The target is a universal stress protein from Cyanobacteriota.

Target sequence: MKKIVVALDFSDQTSEILAHAQTFAQIFQSKLWLIHVADPEPEFIGMSTGPQDQRDRLAEIYKNEHHHIQEEAKLLRDQGFETVGLLVQGQTVPALLKEAEKLGADLIIVGSHGRSGLQKFLLGSVSQEILPKAPCPVLVIPPKEELAQ

Starting minibinder sequence: MKKEIIKAILSYKGLRVEFFYEKEGDKSKIYAYLNKPIKNKKELIIFLLIFLYFIFFVFKKFN

The predicted pose of the binder on its target:
Amino acid sequence: MKKIVVALDFSDQTSEILAHAQTFAQIFQSKLWLIHVADPEPEFIGMSTGPQDQRDRLAEIYKNEHHHIQEEAKLLRDQGFETVGLLVQGQTVPALLKEAEKLGADLIIVGSHGRSGLQKFLLGSVSQEILPKAPCPVLVIPPKEELAQ
Amino acid sequence: MKKEIIKAILSYKGLRVEFFYEKEGDKSKIYAYLNKPIKNKKELIIFLLIFLYFIFFVFKKFN
Repeated sequence: MKKIVVALDFSDQTSEILAHAQTFAQIFQSKLWLIHVADPEPEFIGMSTGPQDQRDRLAEIYKNEHHHIQEEAKLLRDQGFETVGLLVQGQTVPALLKEAEKLGADLIIVGSHGRSGLQKFLLGSVSQEILPKAPCPVLVIPPKEELAQ
Repeated sequence: MKKEIIKAILSYKGLRVEFFYEKEGDKSKIYAYLNKPIKNKKELIIFLLIFLYFIFFVFKKFN
């Protein structure tokens, strides 16, 4: 368990997901790859689309998301963890699997909901379409709300 | 009395394991549900590594 990919969506699950990742890295002295997948917006083809202002807003969003993932990576590095932050554009699950394969990841840690896209695939769809195709084990951290009965 | 629950779900090539920690008052338990028997060394090693992690995570959280 030397290379761990951690999917972050900057939801209320982020701190819990990071706590799980830090525990793994403590035990196995792993390198952490904090990956945030930014949803691409549809391009408006063949229409008078949003003005330059809309493109500037998207660029600002991506810049802020990049800064955020680098801040999280720096916080972990300051605690002694070998950590890289990465922003990737695309569909959440295909992009995560592609990066995990490219990196030779030994484990993927994800949340069960939020902007990561796994919420809509939780346990049913994800089991059928994504988890069998993952290049390594996947650890899913559910939200506390799902555990409250 | 409030019940505290920690859960994590391992998925690996058709193997699915749900790890649980439950604490209610002075009673606590840690356990796992598997969707199938572990039948090869790779699955066993991964299961044991993730279970070790989960035990350690729970220990750190409450100490």

Every structure and every effect on binding described here comes from computational prediction, and none has been measured.

The first candidate is S11A+F56E. In the binder's first strand, S11 rests against target L131 and forms a backbone hydrogen bond with V138, while in its helix F56 lies on target T23 and I27. The candidate ranks higher than the starting sequence and becomes the working design. Both new residues keep the old contacts. Alanine may suit the nonpolar L131 better than serine does, and glutamate can lean on the target with its methylene groups, but neither mutation can be credited alone.

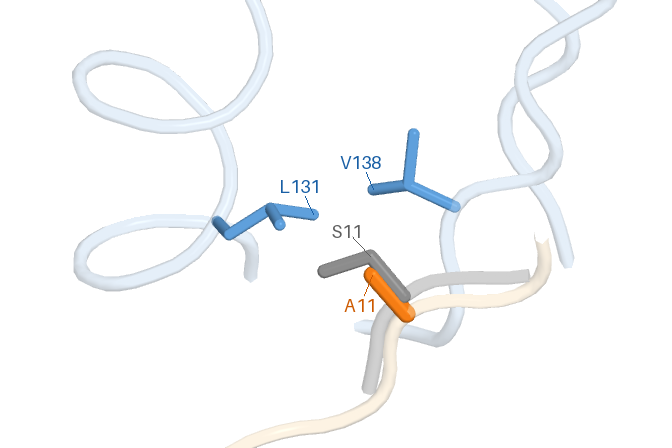
Binder S11A beside target L131 and V138, with the old side chain in gray, the new one in orange and target residues in blue. Dashes in these pictures mark polar contacts in a single prediction; the text counts only contacts that most of the models share.

R16M+F57Q changes a second-strand arginine, currently without a stable target contact, and a helix phenylalanine that covers target A19, H20 and T23. Predicted affinity falls sharply, and the working design stands. The binder cannot be placed reliably, so there are no new contacts to interpret. A plausible cause is that polar glutamine substitutes poorly for a broad ring lying against the target helix.

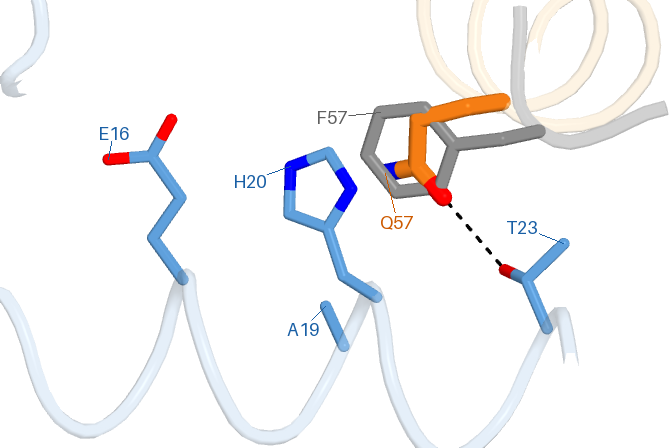
Binder F57Q with target E16, A19, H20 and T23.

R16E+F57D makes the same two binder positions acidic, replacing the unengaged arginine and the ring over target A19, H20 and T23. It ranks far lower than the working design and is dropped. No dependable binding arrangement emerges. Aspartate is short and costly to withdraw from water, which probably makes it unsuitable for this patch, although the charge reversal at binder position 16 may also matter.

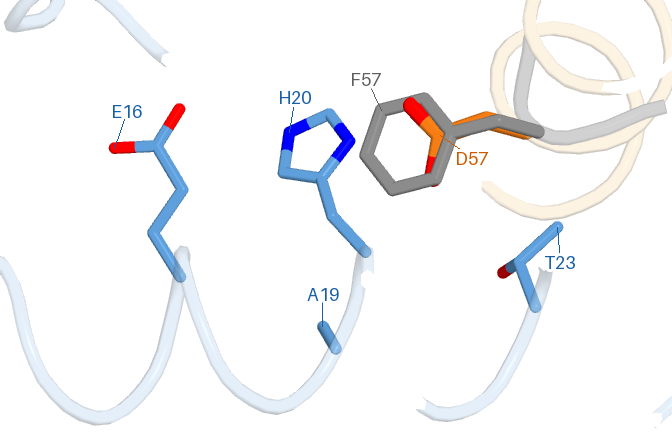
Binder F57D with target E16, A19, H20 and T23.

In I9R+L52A, the strand residue I9 starts out touching target L123 and pairing its backbone with V140, whereas the helix residue L52 only grazes target I27. The calculation strongly disfavors the pair, and neither is kept. R9 retains the backbone bond and lies against V140, and A52 has no lasting contact. Elsewhere, binder R16 meets target L131, and binder K61 loses a salt bridge to target E16. The cost may come from losing the nonpolar L123 contact, or from a wider shift in how the binder sits.

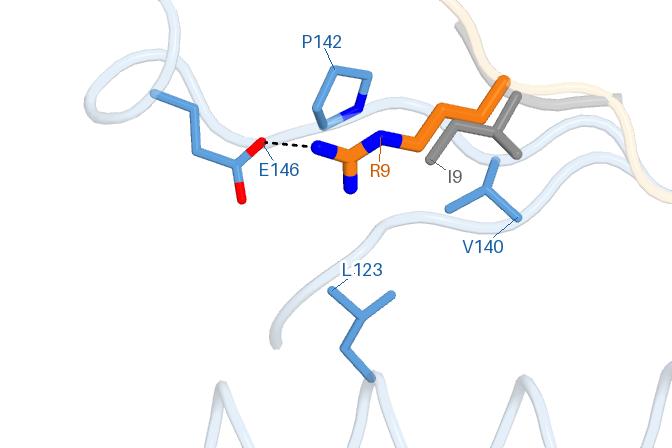
Binder I9R among target L123, V140, P142 and E146.

I9D+F57M alters both the isoleucine next to target L123 and V140 and the phenylalanine on target A19, H20 and T23. This candidate comes out far behind in the prediction and is set aside. Its placement on the target is uncertain. Aspartate is generally a poor strand former, and methionine, though hydrophobic, lacks the flat face of phenylalanine, so either could be responsible.

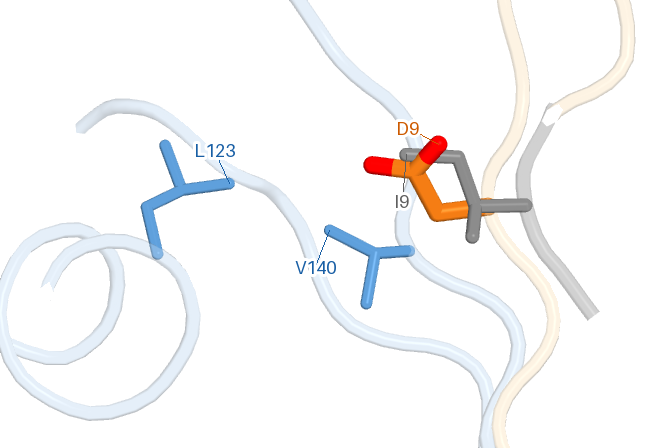
Binder I9D beside target L123 and V140.

K7Y+L10H lies entirely in the binder's first strand, where K7 leans on target P142 and L10 brushes target P137, V138 and L139. The mutations are expected to reduce affinity greatly, so the working design is unchanged. The modelled complex is too uncertain to show why, and the old contacts do not single out either mutation.

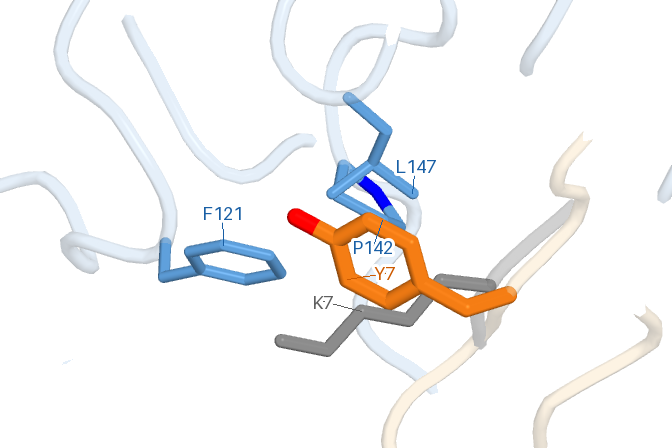
Binder K7Y with target F121, P142 and L147.

L49I+K61R changes two residues of the binder helix. L49 sits against target M1 and F28, and K61 forms a salt bridge with target E16 while lying near the like charge of K144. Predicted affinity rises, and both mutations join the working design. I49 keeps its predecessor's partners and also reaches target F24, while R61 has the same charged neighbors as the lysine. A better fit of isoleucine among these hydrophobic side chains is a reasonable explanation, though arginine may contribute too.

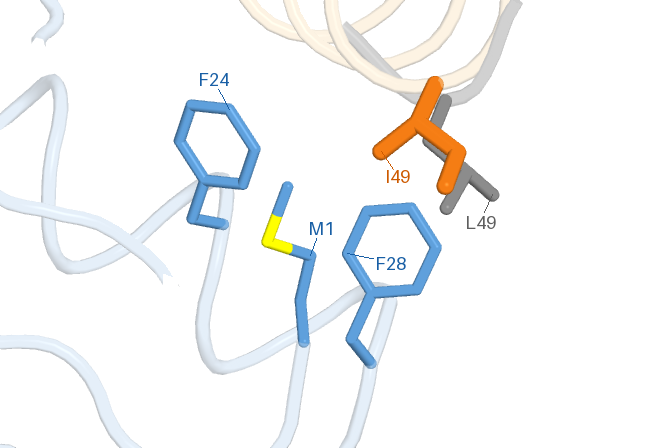
Binder L49I among target M1, F24 and F28.

I5A+K60D shortens a strand residue that contacts target L147 and reverses the charge of a helix residue that hydrogen bonds to target Q26. It ranks lower than the updated working design and is not retained. A5 only skims target E145 and L147, and D60 finds no consistent partner. Both side chains appear too short to do what the old ones did, and the loss cannot be divided between them.

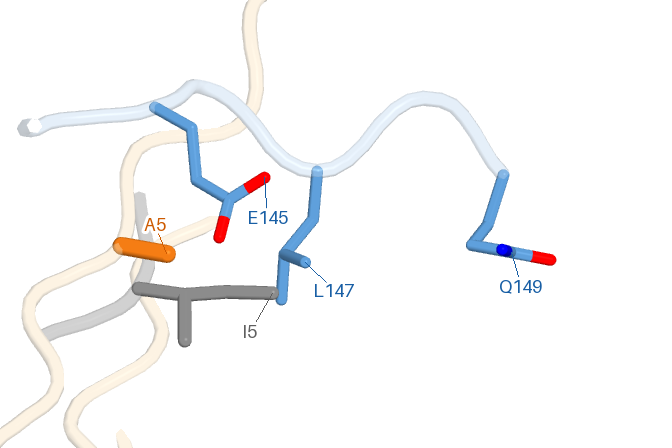
Binder I5A near target E145, L147 and Q149.

I6F+K7F puts adjacent aromatic rings on the first strand, where I6 lightly touches target L147 and K7 lies along P142 and L147. The calculation disfavors this candidate, leaving the working design in place. F6 makes no persistent target contact, and F7 keeps P142 but trades L147 for target F121. The added hydrophobic bulk seemingly fails to compensate for letting go of L147.

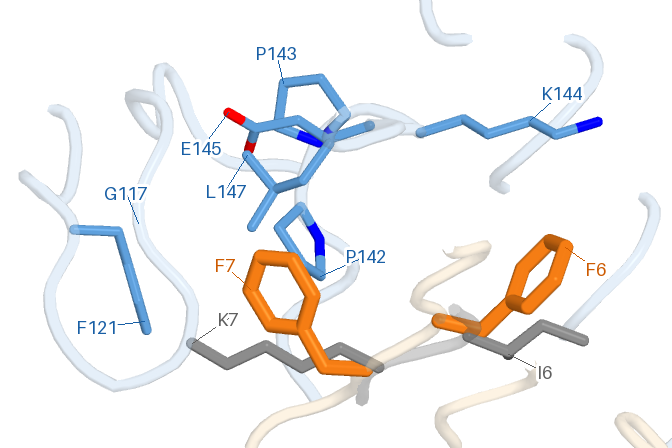
Binder I6F+K7F with target G117, F121, P142, P143, K144, E145 and L147.

I5N+I50V replaces two binder isoleucines, the strand residue on target L147 and the helix residue on target F24. Predicted affinity falls, and the pair is discarded. V50 still meets F24, whereas N5 leaves L147 and makes only a glancing contact with target E145. As with alanine at position 5, weaker nonpolar contact with L147 is a likely contributor, although the smaller valine may also fill its site less well.

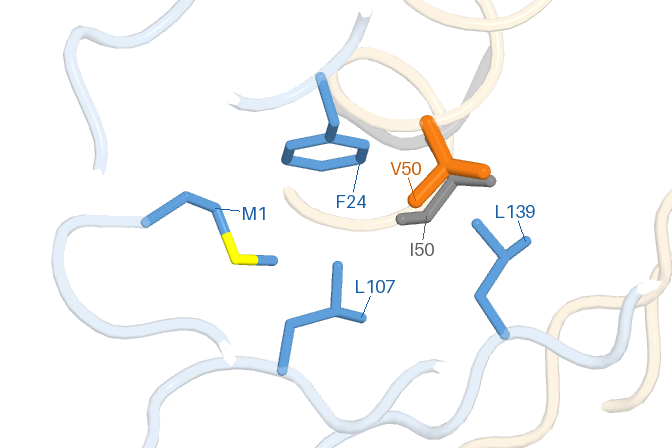
Binder I50V with target M1, F24, L107 and L139.

Y12S+I50S introduces serine in place of the strand tyrosine resting on target P137 and the helix isoleucine against target F24. The candidate ranks far lower and goes no further. The prediction offers no trustworthy arrangement of the two chains. Serine removes most of the nonpolar surface at both positions, which could loosen the strand and the helix from the target together.

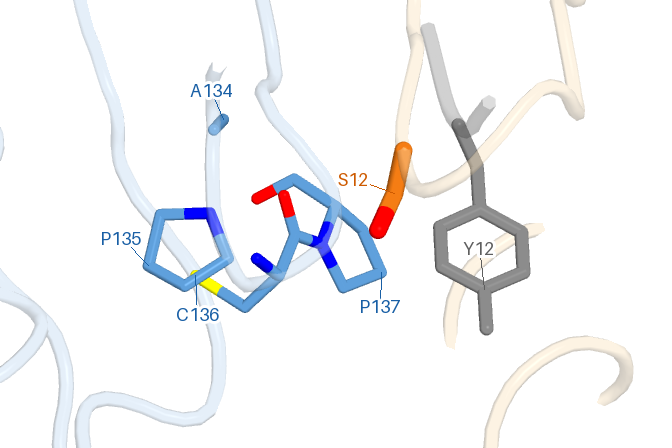
Binder Y12S beside target A134, P135, C136 and P137.

A8G+Y12W shrinks one strand residue and enlarges another. A8 makes faint contact with target L139, V140, I141 and P142, and Y12 rests on target P137. The pair comes out far behind in the prediction and is not adopted. W12 contacts both C136 and P137, while G8 keeps only slight contact with V140 and P142. Glycine may destabilize the strand and leave a gap over L139 and I141, but a penalty from the bulkier tryptophan cannot be excluded.

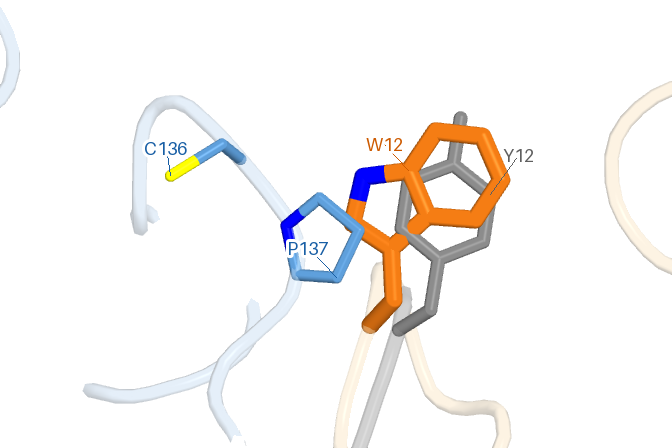
Binder Y12W beside target C136 and P137.

K13L+Y53W pairs a loop mutation with a helix mutation. K13 merely brushes target L131, whereas Y53 nestles among target H20, T23, F24 and L139 and hydrogen bonds to H20. A large reduction in affinity is expected, so both old residues stay. The variant has no reliable modelled position on the target. Tryptophan lacks tyrosine's hydroxyl and has a wider ring system, so a poor fit at this closely surrounded site is the likelier cause, though it is not tested alone.

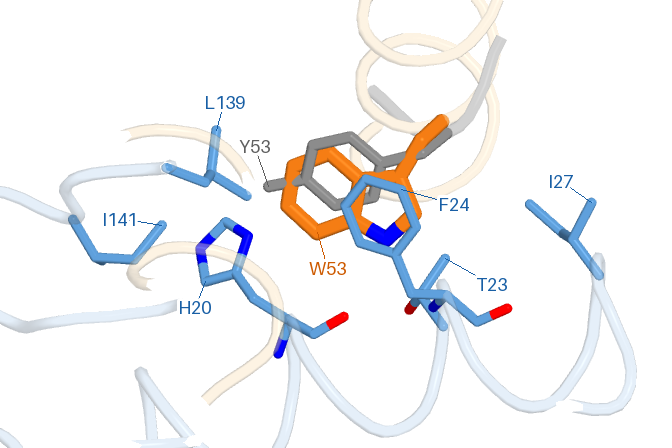
Binder Y53W, overlaid on the working design's pose, with target H20, T23, F24, I27, L139 and I141.

K7N+R61Y removes two positive charges from the binder. K7 runs along target P142 and L147, and R61 pairs with target E16 close to K144. This candidate ranks lower, and the working design holds. N7 touches only P142, while Y61 lies against K144 and hydrogen bonds to it. Those new interactions, even with a possible repulsion relieved, apparently do not repay the loss of the E16 salt bridge and the L147 contact.

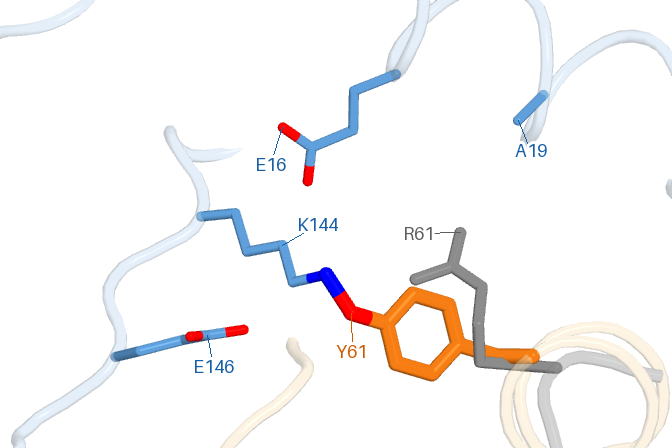
Binder R61Y with target E16, A19, K144 and E146.

I9N+F57N places asparagine in both the strand and the helix. In the current working design, I9 contributes its backbone bond to target V140, and F57 still covers target A19, H20 and T23. Predicted affinity falls steeply, and neither mutation is carried forward. No convincing complex forms in the model. The result resembles the earlier replacements at these positions, suggesting that a strand-favoring residue at 9, an aromatic ring at 57, or both are important.

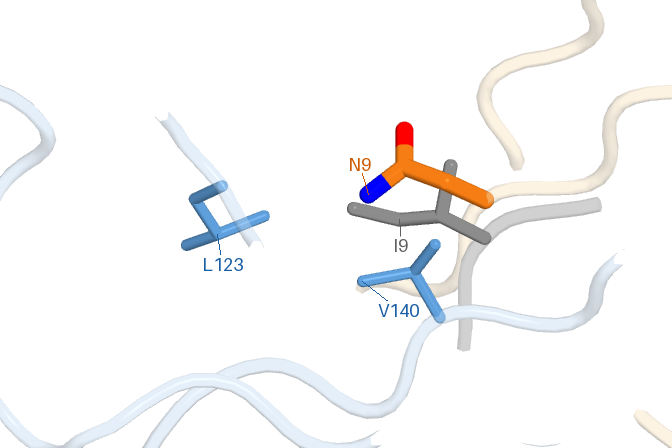
Binder I9N beside target L123 and V140.

A8V+I46T enlarges the strand alanine that skims target L139 through P142, and puts a smaller, more polar residue where the helix meets target P137. The candidate comes out ahead in the prediction and becomes the working design. V8 now sits firmly against target L139 and I141, and T46 preserves the P137 contact. Valine favors strands and probably fills space that alanine leaves open, which agrees with the poor showing of the glycine candidate. A contribution from threonine remains possible.

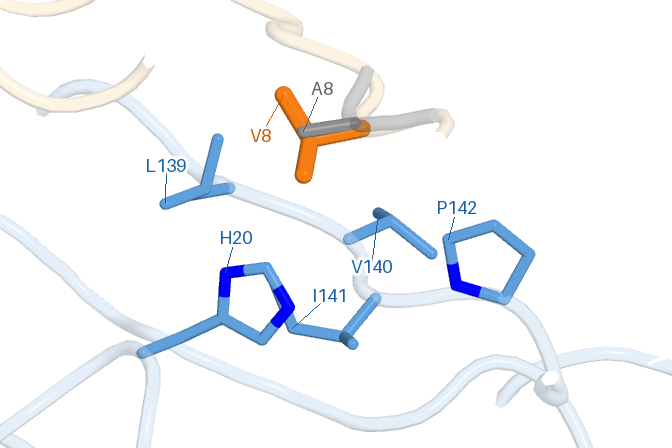
Binder A8V with target H20, L139, V140, I141 and P142.

The best design overall carries A8V+S11A+I46T+L49I+F56E+K61R. It ranks far higher than the starting minibinder, and its interface is predicted with confidence.

Final sequence: MKKEIIKVILAYKGLRVEFFYEKEGDKSKIYAYLNKPIKNKKELITFLIIFLYFIEFVFKRFN

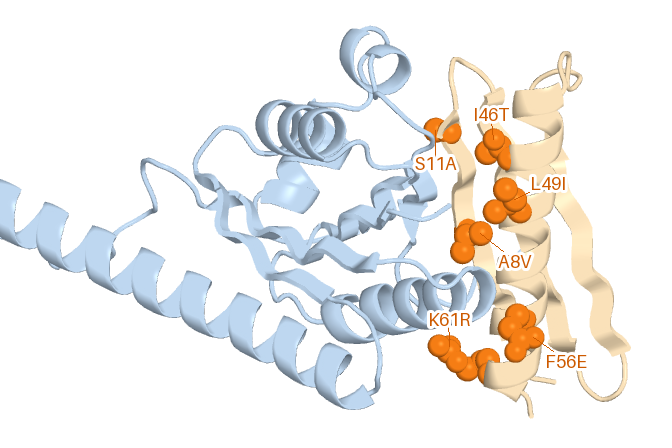
The whole final complex, with the target in pale blue, the binder in pale orange and the side chains that differ from the start as orange spheres.

For this target, the predictions favor a binder that pairs a strand with the target's V138 to V140 segment and lays a helix along the target helix spanning E16 to F28. On the binder strand, I9 and A11 supply the backbone hydrogen bonds, and a branched nonpolar residue at position 8 covers target L139 and I141. Binder Y12 and T46 meet target P137. At the strand's other end, the preferred residues are I5 and K7, whose aliphatic portions reach target L147 and, for the lysine, P142.

On the binder helix, the predictions favor aliphatic side chains at 49 and 50 against target F24, with 49 also reaching M1 and F28. They favor tyrosine at 53, hydrogen bonded to target H20, and phenylalanine at 57 over target A19, H20 and T23. Glutamate is accommodated at binder position 56, and long basic residues at 60 and 61 engage target Q26 and E16, respectively.

The changes to avoid are those seen in the most strongly disfavored candidates, notably glycine at binder position 8, polar or charged residues at 9, and replacements of Y12, Y53 or F57. Every candidate that replaces I5 or K7 also ranks lower. Because all mutations come in pairs, these preferences for individual positions remain inferences from the predicted contacts and rankings.